User: The target is a SnoaL-like domain protein from Legionella: MSNISKIAENLQTIKQHFDYEASHDIDKIITTYTDDVIWEAPARHFKVSGKKQVAAHYRALFATLKDVSAELFTQFATEDYVFDDRLMQFTIITSENIWSAQMGDTIKQRLVHLFEMRDGKISKETAYELWEIVKK

The starting nanobody, numbered sequentially like the target, is: DVQLQASGGGSVQAGGSLRLSCVASQNLTRILFMGWYRQVPGSQRERVALISGVNPQYAGSVEGRFTISRDNAKNSIYLQMNNLKPEDSAVYYCRAYFDGNYWGQGTQVTVSS

The two are predicted to dock like this:
């Protein structure tokens, strides 16, 4: 597979991944990962591995928020990585959540992903999170 | 599955300090958030402090007096309780949220006037 072909494949996987996230389709999200995937958010000392743990993470995350929107700023790929820089916005629907926000608050989260890719699938997803709480 | 072991409770006079510890049986990096809750007989458990990563949240009644912290190397979270008041007397529980809620056994804090 040529360099260009691998890059195109990686970008297609990441597009599918975000489409599945937008629909909260955890079963489909998981298909974009390798079996040994690592998912981490270093700023909050969070790290899970394997599809089962990543699925549990998405279930817990999706339970805390609604009304998600995204604005893509920068995305590029190599044969081994995809970089994605976007602004997410969503509403908190639980009193206990990772942003220390009140129920009903809107979060604006600048989210930088570094995806490590292997055989057209995500082998590691690292999320760098910066957010602010917009009071309702 | 996460097992939590809370300790550090005891009796202290008003104005005193105590430090609660909670040791988890799993690596803390797998846990979405952790916290401390307290309960007096006849009441529901109330949230005292919550931490996700480095972001603490406190009940208004304890803000400025209590500090939650975590030590990933020891798989532990702590609650430093300063300037204790009689109304802080309760059974304190630690909690971890991962794929559900996991609770430790309680540790009694008694503050005498």
């Amino acid at each position: 597979m040529s360099n260009i072909s691998k890059i195109a494949e990686n970008l297609q996987t990441i597009k599918q991944h975000f489409d599945y996230e937008a629909s909260h389709d955890i079963d489909k999200i998981i298909t974009t990962y390798t079996d040994d995937v690592i998912w981490e958010a270093p700023a909050r000392h969070f790290k899970v591995s394997g599809k089962k743990q990543v699925a549990a993470h998405y279930r817990a995350l999706f339970a805390t928020l609604k009304d998600v929107s995204a604005e893509l700023f920068t995305q590029f790929a190599t044969e081994d990585y995809v970089f994605d820089d976007r602004l997410m916005q969503f509403t908190i629907i639980t009193s206990e959540n990772i942003w220390s926000a009140q129920m009903g608050d809107t979060i604006k989260q600048r989210l930088v992903h570094l995806f490590e890719m292997r055989d057209g699938k995500i082998s590691k997803e690292t999320a760098y999170e910066l957010w602010e709480i917009v009071k309702k | 599955d996460v097992q939590l072991q809370a300790s550090g409770g005891g009796s202290v006079q008003a104005g005193g300090s105590l430090r609660l510890s909670c040791v988890a049986s799993q690596n803390l990096t797998r846990i979405l958030f952790m916290g401390w809750y307290r309960q007096v007989p006849g009441s529901q458990r109330e949230r005292v402090a919550l931490i996700s990563g480095v972001n603490p949240q406190y009940a208004g009644s304890v803000e400025g007096r209590f500090t939650i912290s975590r030590d990933n190397a020891k798989n532990s979270i702590y609650l430093q309780m300063n300037n204790l008041k009689p109304e802080d007397s309760a059974v304190y529980y630690c909690r971890a949220y991962f794929d559900g809620n996991y609770w430790g056994q309680g540790t009694q804090v008694t503050v005498s006037s």

Every structure and binding verdict here comes from computation rather than experiment.

Does Ile31Tyr + Leu50Val + Ser52Arg + Tyr97Asp push the binder's affinity up or down?

Reply: Far down, by prediction. In the starting design, Ile31 in CDR1 grazes target Phe46, Leu50 and Ser52 in CDR2 rest against the target's loop residues Glu96 and Ile98 respectively, and Tyr97 in CDR3 lies on Ala60 of a target helix. The candidate has no reliable pose, so no single swap can be blamed. The start remains the working design.

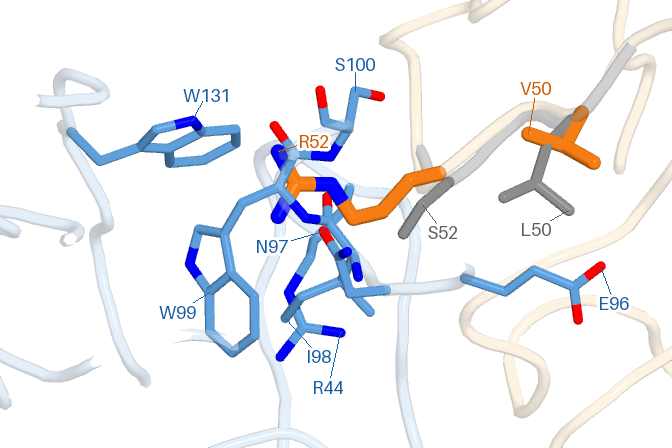
Ser52Arg and Leu50Val, overlaid on the earlier pose near target Glu96 and Ile98, with old side chains gray, new ones orange and target residues blue. Only one of the repeated predictions is pictured each time, with dashes for its possible hydrogen bonds; some don't hold up in repeat predictions, and the text doesn't count them.

User: Does Arg30Gln + Leu32Tyr + Val54Pro + Phe98Leu compromise recognition of the target?

Reply: No, predicted recognition improves. In CDR1, Tyr32 keeps leucine's contacts with target Phe46 and Ile98 and also reaches Ala60, suggesting that the ring spans this nonpolar patch better. Pro54 settles against target Arg44, while Gln30 and Leu98 stay peripheral. Binder Gln57 gains a hydrogen bond to the target's Asn97 backbone, though binder Phe33 and Asn55 lose contacts. The swaps share the credit, and all enter the working design.

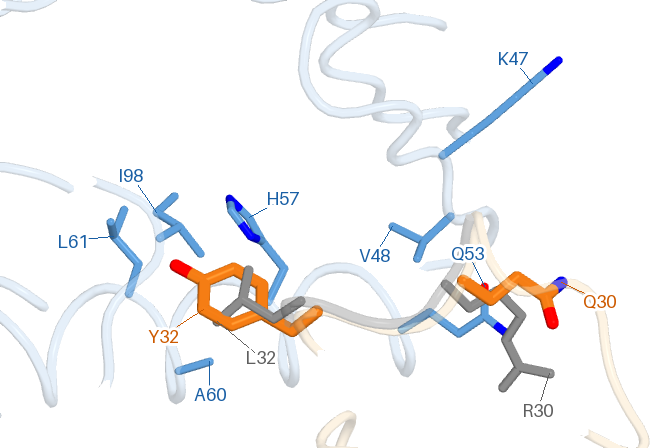
Leu32Tyr and Arg30Gln, with target Lys47, Ala60 and Ile98.

User: What is the expected effect of Leu50Lys + Tyr97Asp on binding?

Reply: It is expected to diminish binding greatly. Lysine might seem a natural partner for target Glu96, but Leu50 meets that residue by packing, and Tyr97 meets target Ala60 the same way. With both made charged, the model finds no convincing complex. Neither swap is kept.

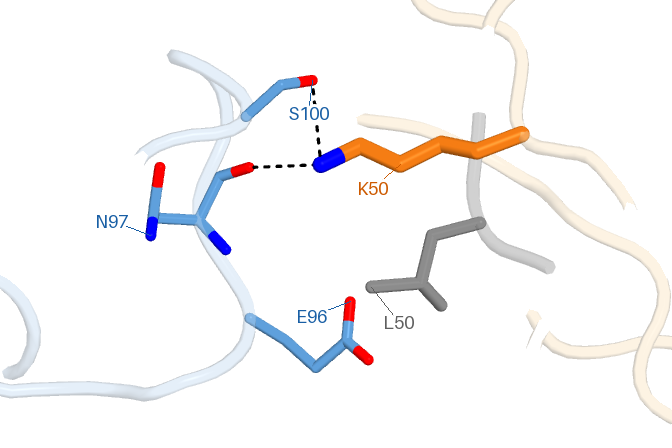
Leu50Lys beside target Glu96, Asn97 and Ser100.

User: Is Leu50Asp a gain or a loss for binding?

Reply: A large predicted loss, from this swap alone, with no dependable pose left. Aspartate probably removes leucine's nonpolar surface while placing a negative charge beside target Glu96. The working design keeps Leu50.

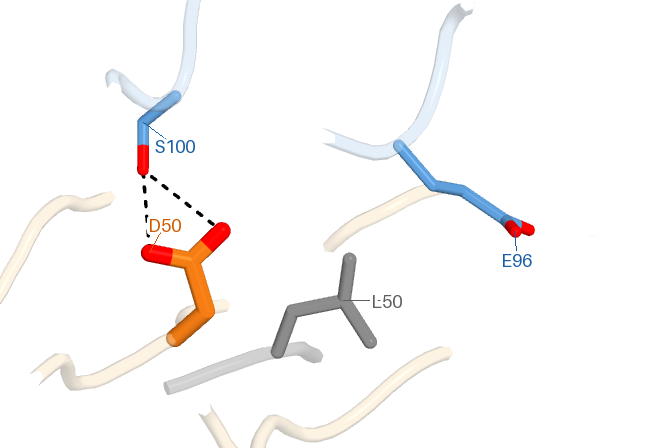
Leu50Asp near target Glu96 and Ser100.

User: Should Ser52Ala + Gln57Lys + Tyr97Gly + Leu98Phe be considered a gain-of-binding variant?

Reply: No, it loses heavily in predicted binding. The swaps alter Ser52 on target Ile98, Gln57 by target Asn97 and Ser100, and two CDR3 residues facing the target helix at Ala56 and Ala60. No trustworthy pose emerges to show which change matters, and the candidate is dropped.

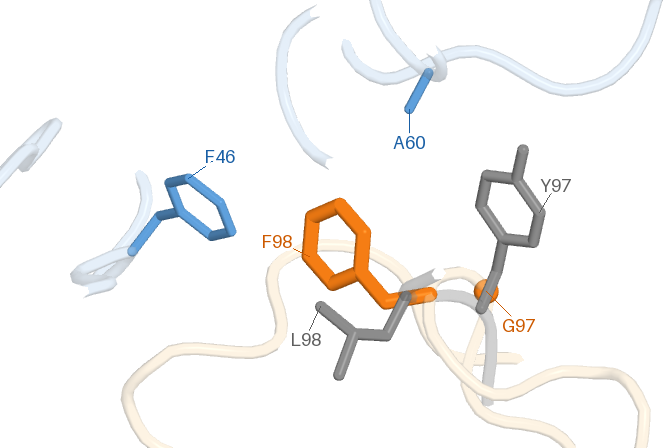
Leu98Phe and Tyr97Gly, overlaid on the earlier pose near target Phe46 and Ala60.

User: Which way does Leu50Tyr + Tyr97Leu move affinity?

Reply: Sharply down in the prediction, with the binder's placement left uncertain. A bulky ring may not fit where Leu50 meets target Glu96, but the residue on target Ala60 changes too, so that is only an inference. The working design stands.

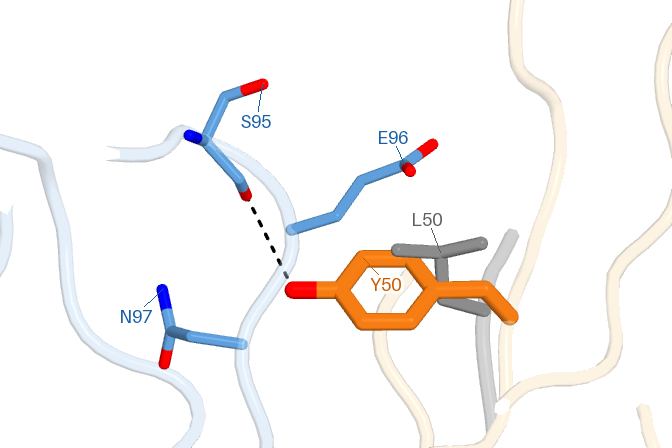
Leu50Tyr beside target Ser95, Glu96 and Asn97.

User: Does Tyr32Ser compromise recognition?

Reply: Yes, predicted recognition is severely compromised. Tyr32 bridges target Phe46, Ala60 and Ile98, which come from a strand, a helix and a loop. Serine is probably too short to reach across that patch, and the complex no longer takes a clear shape. Tyr32 stays.

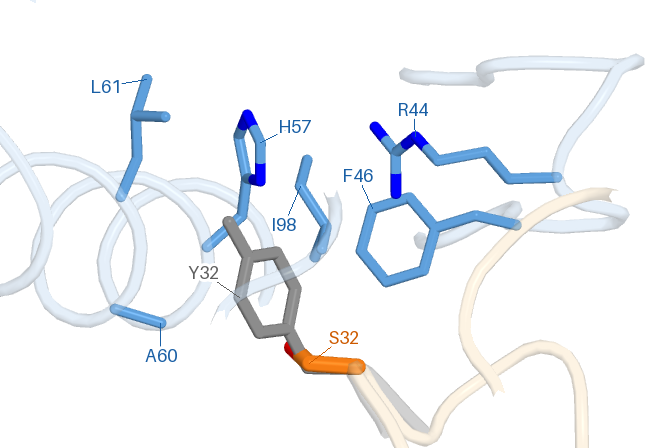
Tyr32Ser amid target Phe46, Ala60 and Ile98.

User: What should I expect from Thr29Val + Leu50Ala?

Reply: Much weaker predicted binding, without a credible pose. Thr29 in CDR1 leans on target His45 and forms a backbone-to-backbone hydrogen bond with target Lys47, which valine could in principle keep. That makes the shortened side chain beside target Glu96 the likelier cause, although the swaps are not separated. Both are discarded.

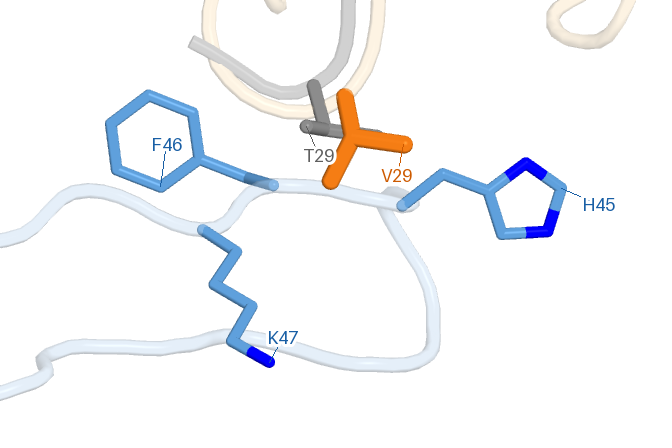
Thr29Val, overlaid on the earlier pose beside target His45, Phe46 and Lys47.

User: Would you call Ile31Phe a gain or a loss?

Reply: A predicted gain. Phe31 only brushes target Phe46, as isoleucine does, so its own contacts do not explain the result. The interface shifts elsewhere: binder Leu98 now lies against Phe46, Phe33 returns to target Glu96, and the Asn55 backbone bonds to target Ser100 again, while binder Pro54, Gln57 and Arg70 give up contacts. Phe31 joins the working design.

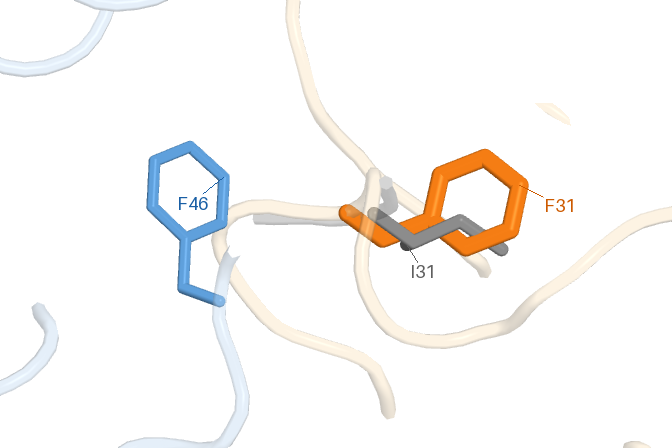
Ile31Phe next to target Phe46.

User: Does Tyr32Asn count as a gain-of-binding variant?

Reply: No, predicted binding is about neutral. Asparagine lets go of target Phe46 and Ala60 but still touches Ile98 and adds a hydrogen bond to target Arg44. The bond to target Ser100 passes from binder Asn55 to Gln57. Unlike serine, asparagine seems long enough to trade some packing for a polar contact. The working design retains tyrosine.

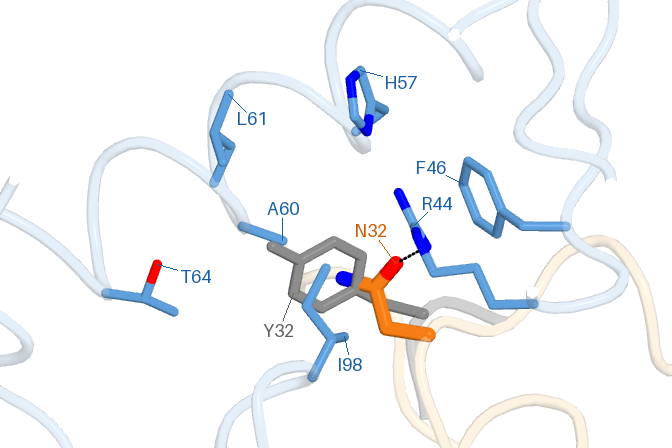
Tyr32Asn with target Arg44, Phe46, Ala60 and Ile98.

User: Does Ser52Ala + Pro54Gly + Gln57Lys + Asn101Asp raise or lower affinity?

Reply: It lowers predicted affinity a great deal. Ala52 still sits on target Ile98, and Lys57 exchanges glutamine's contact with target Ser100 for hydrogen bonds to the backbone of target Ser95 and Ala101. Gly54 loses proline's faint touch on target Ala43, and binder position 101 makes no lasting contact either way. These contacts hardly explain the drop, though glycine may loosen CDR2. Nothing is carried forward.

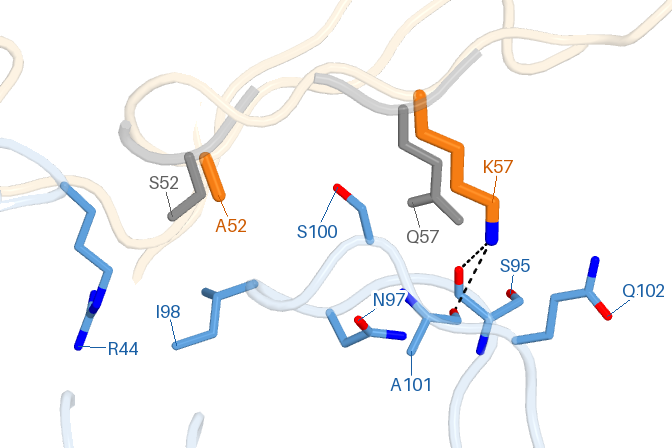
Gln57Lys and Ser52Ala, with target Ser95, Ile98, Ser100 and Ala101.

User: Does recognition suffer with Ser52Ala + Pro56Thr?

Reply: No, it improves in the model. Ala52 keeps serine's place on target Ile98. Where Pro56 only skims target Ser100, Thr56 hydrogen-bonds to it through its backbone, replacing the bond from binder Asn55. Binder Asn55, Gln57 and Arg70 gain bonds to the target backbone at Ile98, Ala101 and His45 respectively. Removing proline frees a backbone NH and may let CDR2 fit the loop better, but neither swap is isolated. Both enter the working design.

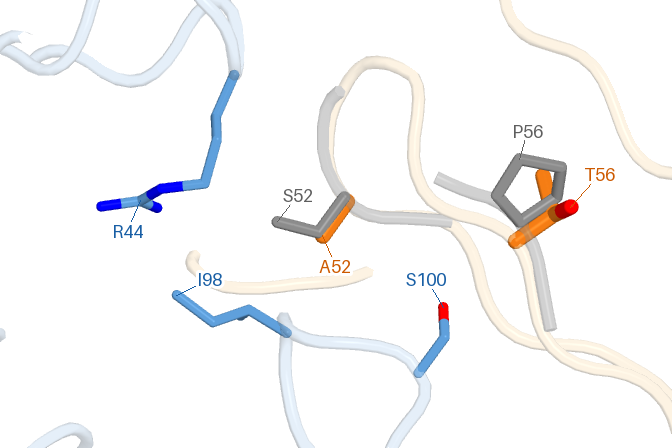
Ser52Ala and Pro56Thr, with target Arg44, Ile98 and Ser100.

User: What effect is expected from Gln57Lys + Gly100Lys?

Reply: It is expected to diminish binding. Lys57 bonds to the backbone of target Ser95 and Ala101, just as glutamine now does, so it adds charge without a new partner. Binder position 100 in CDR3 has no persistent contact before or after, and Tyr32 picks up target Leu61. The contacts leave the decline unexplained, and the working design is unchanged.

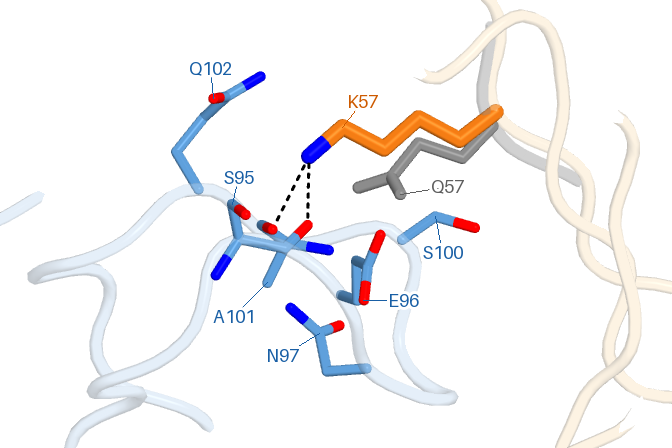
Gln57Lys near target Ser95, Ser100 and Ala101.

User: Is Tyr32Arg + Tyr97Phe a gain or a loss?

Reply: Seemingly neither, a predicted wash. Arg32 keeps the packing on target Ala60 and Ile98 and adds Leu61, but brings its positive charge close to target Arg44, and these effects may cancel. Phe97 covers Ala60 as tyrosine does, suggesting that this contact needs no hydroxyl. Neither swap is adopted.

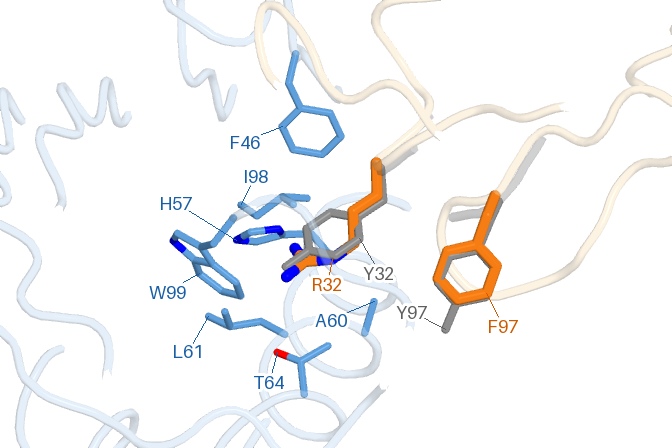
Tyr32Arg and Tyr97Phe, with target Ala60, Leu61 and Ile98.

User: Should Tyr97Ala + Gly100Lys be classed as gain-of-binding?

Reply: Yes, it gains predicted binding, although neither new residue holds a contact with the target. Ala97 gives up target Ala60, while binder Tyr32 now lies against target His57 and hydrogen-bonds to its side chain and backbone. Binder Tyr37 loses its bond to target Glu96, and Ala52 and Asn55 release target Ile98. Removing the ring at 97 may give Tyr32 room against the helix, though Lys100 could also contribute. Both pass into the working design.

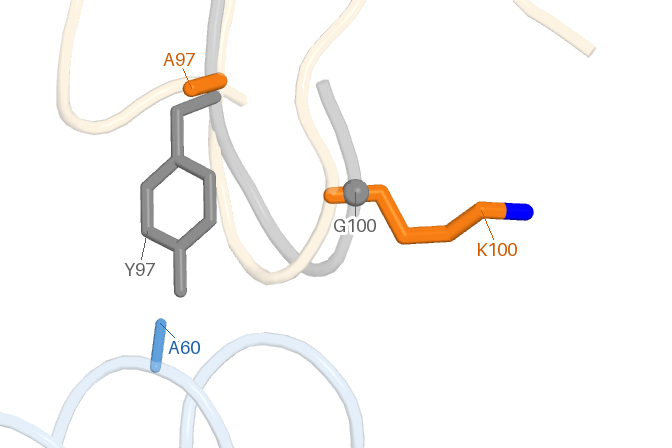
Tyr97Ala and Gly100Lys, with target Ala60.

User: Does Tyr32Met + Pro54Ile send affinity up or down?

Reply: Neither direction, the prediction suggests. Met32 retains target Ala60 and Ile98 but loses Phe46 and all contact with His57. Ile54 rests on target Arg44 and Trp131, as proline does. The even result hints that the His57 bonds are dispensable while a long side chain fills the patch. The working design stays as it is.

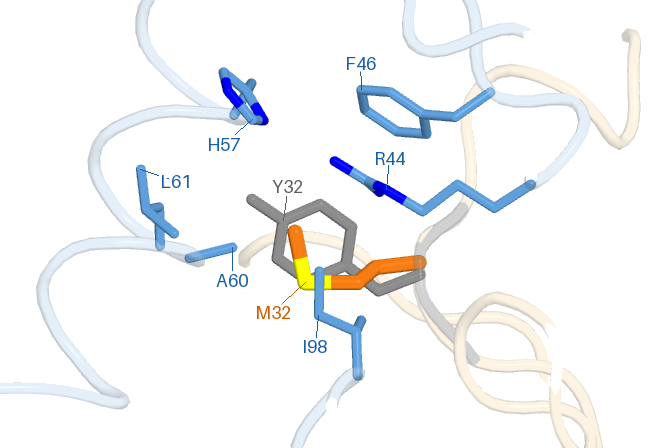
Tyr32Met amid target Phe46, His57, Ala60 and Ile98.

User: Is recognition compromised by Pro54Leu?

Reply: No, predicted recognition is essentially unaffected. Leucine keeps the contact with target Arg44 and loses the one with Trp131, so this spot appears to tolerate different nonpolar shapes. Pro54 is retained.

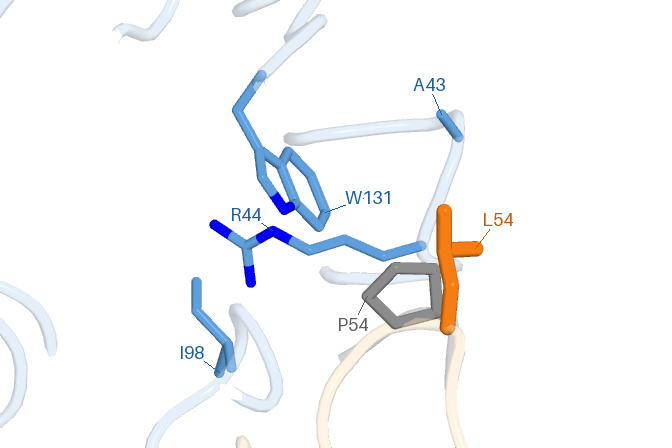
Pro54Leu near target Arg44 and Trp131.

User: What is Tyr32Gly + Phe33Arg expected to do to binding?

Reply: It is expected to weaken binding drastically, leaving no well-defined pose. Tyr32 covers target Phe46, His57, Ala60 and Ile98, and its neighbor Phe33 lies along target Glu96, Asn97 and Ile98. Losing both rings probably strips out the central packing, though their shares cannot be separated. The candidate is set aside.

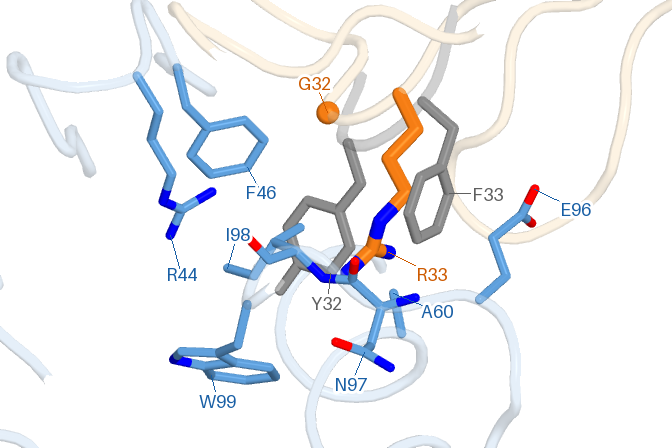
Tyr32Gly and Phe33Arg, overlaid on the earlier pose near target Phe46, Ala60, Glu96 and Ile98.

User: Which design comes out best overall?

Reply: The working design, which carries Arg30Gln + Ile31Phe + Leu32Tyr + Ser52Ala + Val54Pro + Pro56Thr + Tyr97Ala + Phe98Leu + Gly100Lys. It is predicted to bind far better than the start, with a confidently modelled interface.

Its sequence is: DVQLQASGGGSVQAGGSLRLSCVASQNLTQFYFMGWYRQVPGSQRERVALIAGPNTQYAGSVEGRFTISRDNAKNSIYLQMNNLKPEDSAVYYCRAALDKNYWGQGTQVTVSS

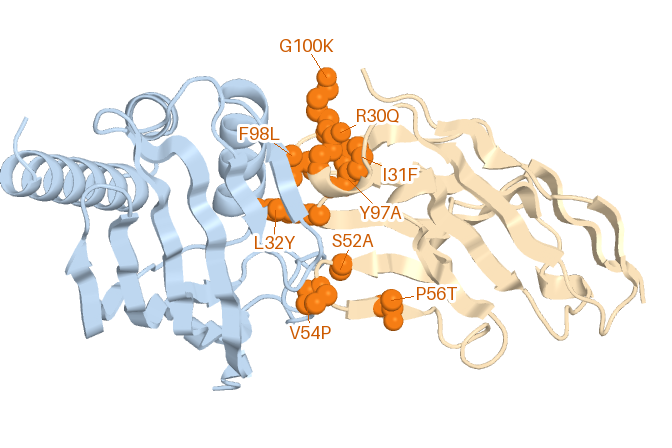
The whole final complex, with the target pale blue, the binder pale orange and side chains that differ from the start as orange spheres.

User: What does this target want from a binder?

Reply: The predictions favor a binder that surrounds target Glu96, with Arg47 and Arg95 forming salt bridges and Leu50 and Phe33 packing against it. At binder position 32, they favor a side chain long enough to reach target Ile98. Tyrosine also spans target Phe46, His57 and Ala60, but asparagine does about as well, as do arginine and methionine in paired swaps.

Around that core, binder Thr29 pairs its backbone with target Lys47, Leu98 covers target Phe46 and the helix, and Asp99 forms a salt bridge with target Arg59. Polar Asn55 and Gln57 bond to target Ser100, framework Arg70 holds the target at Arg44 and His45, and proline or another nonpolar residue suits binder position 54. Phenylalanine at binder position 31 seems to help indirectly, and position 97 needs no ring.

The predictions argue against serine or glycine at 32 and against replacing Leu50, since every candidate that does so fares far worse, although only Tyr32Ser and Leu50Asp appear alone. Lysine at 57 also merits caution, as it occurs only in combinations with weaker predicted binding.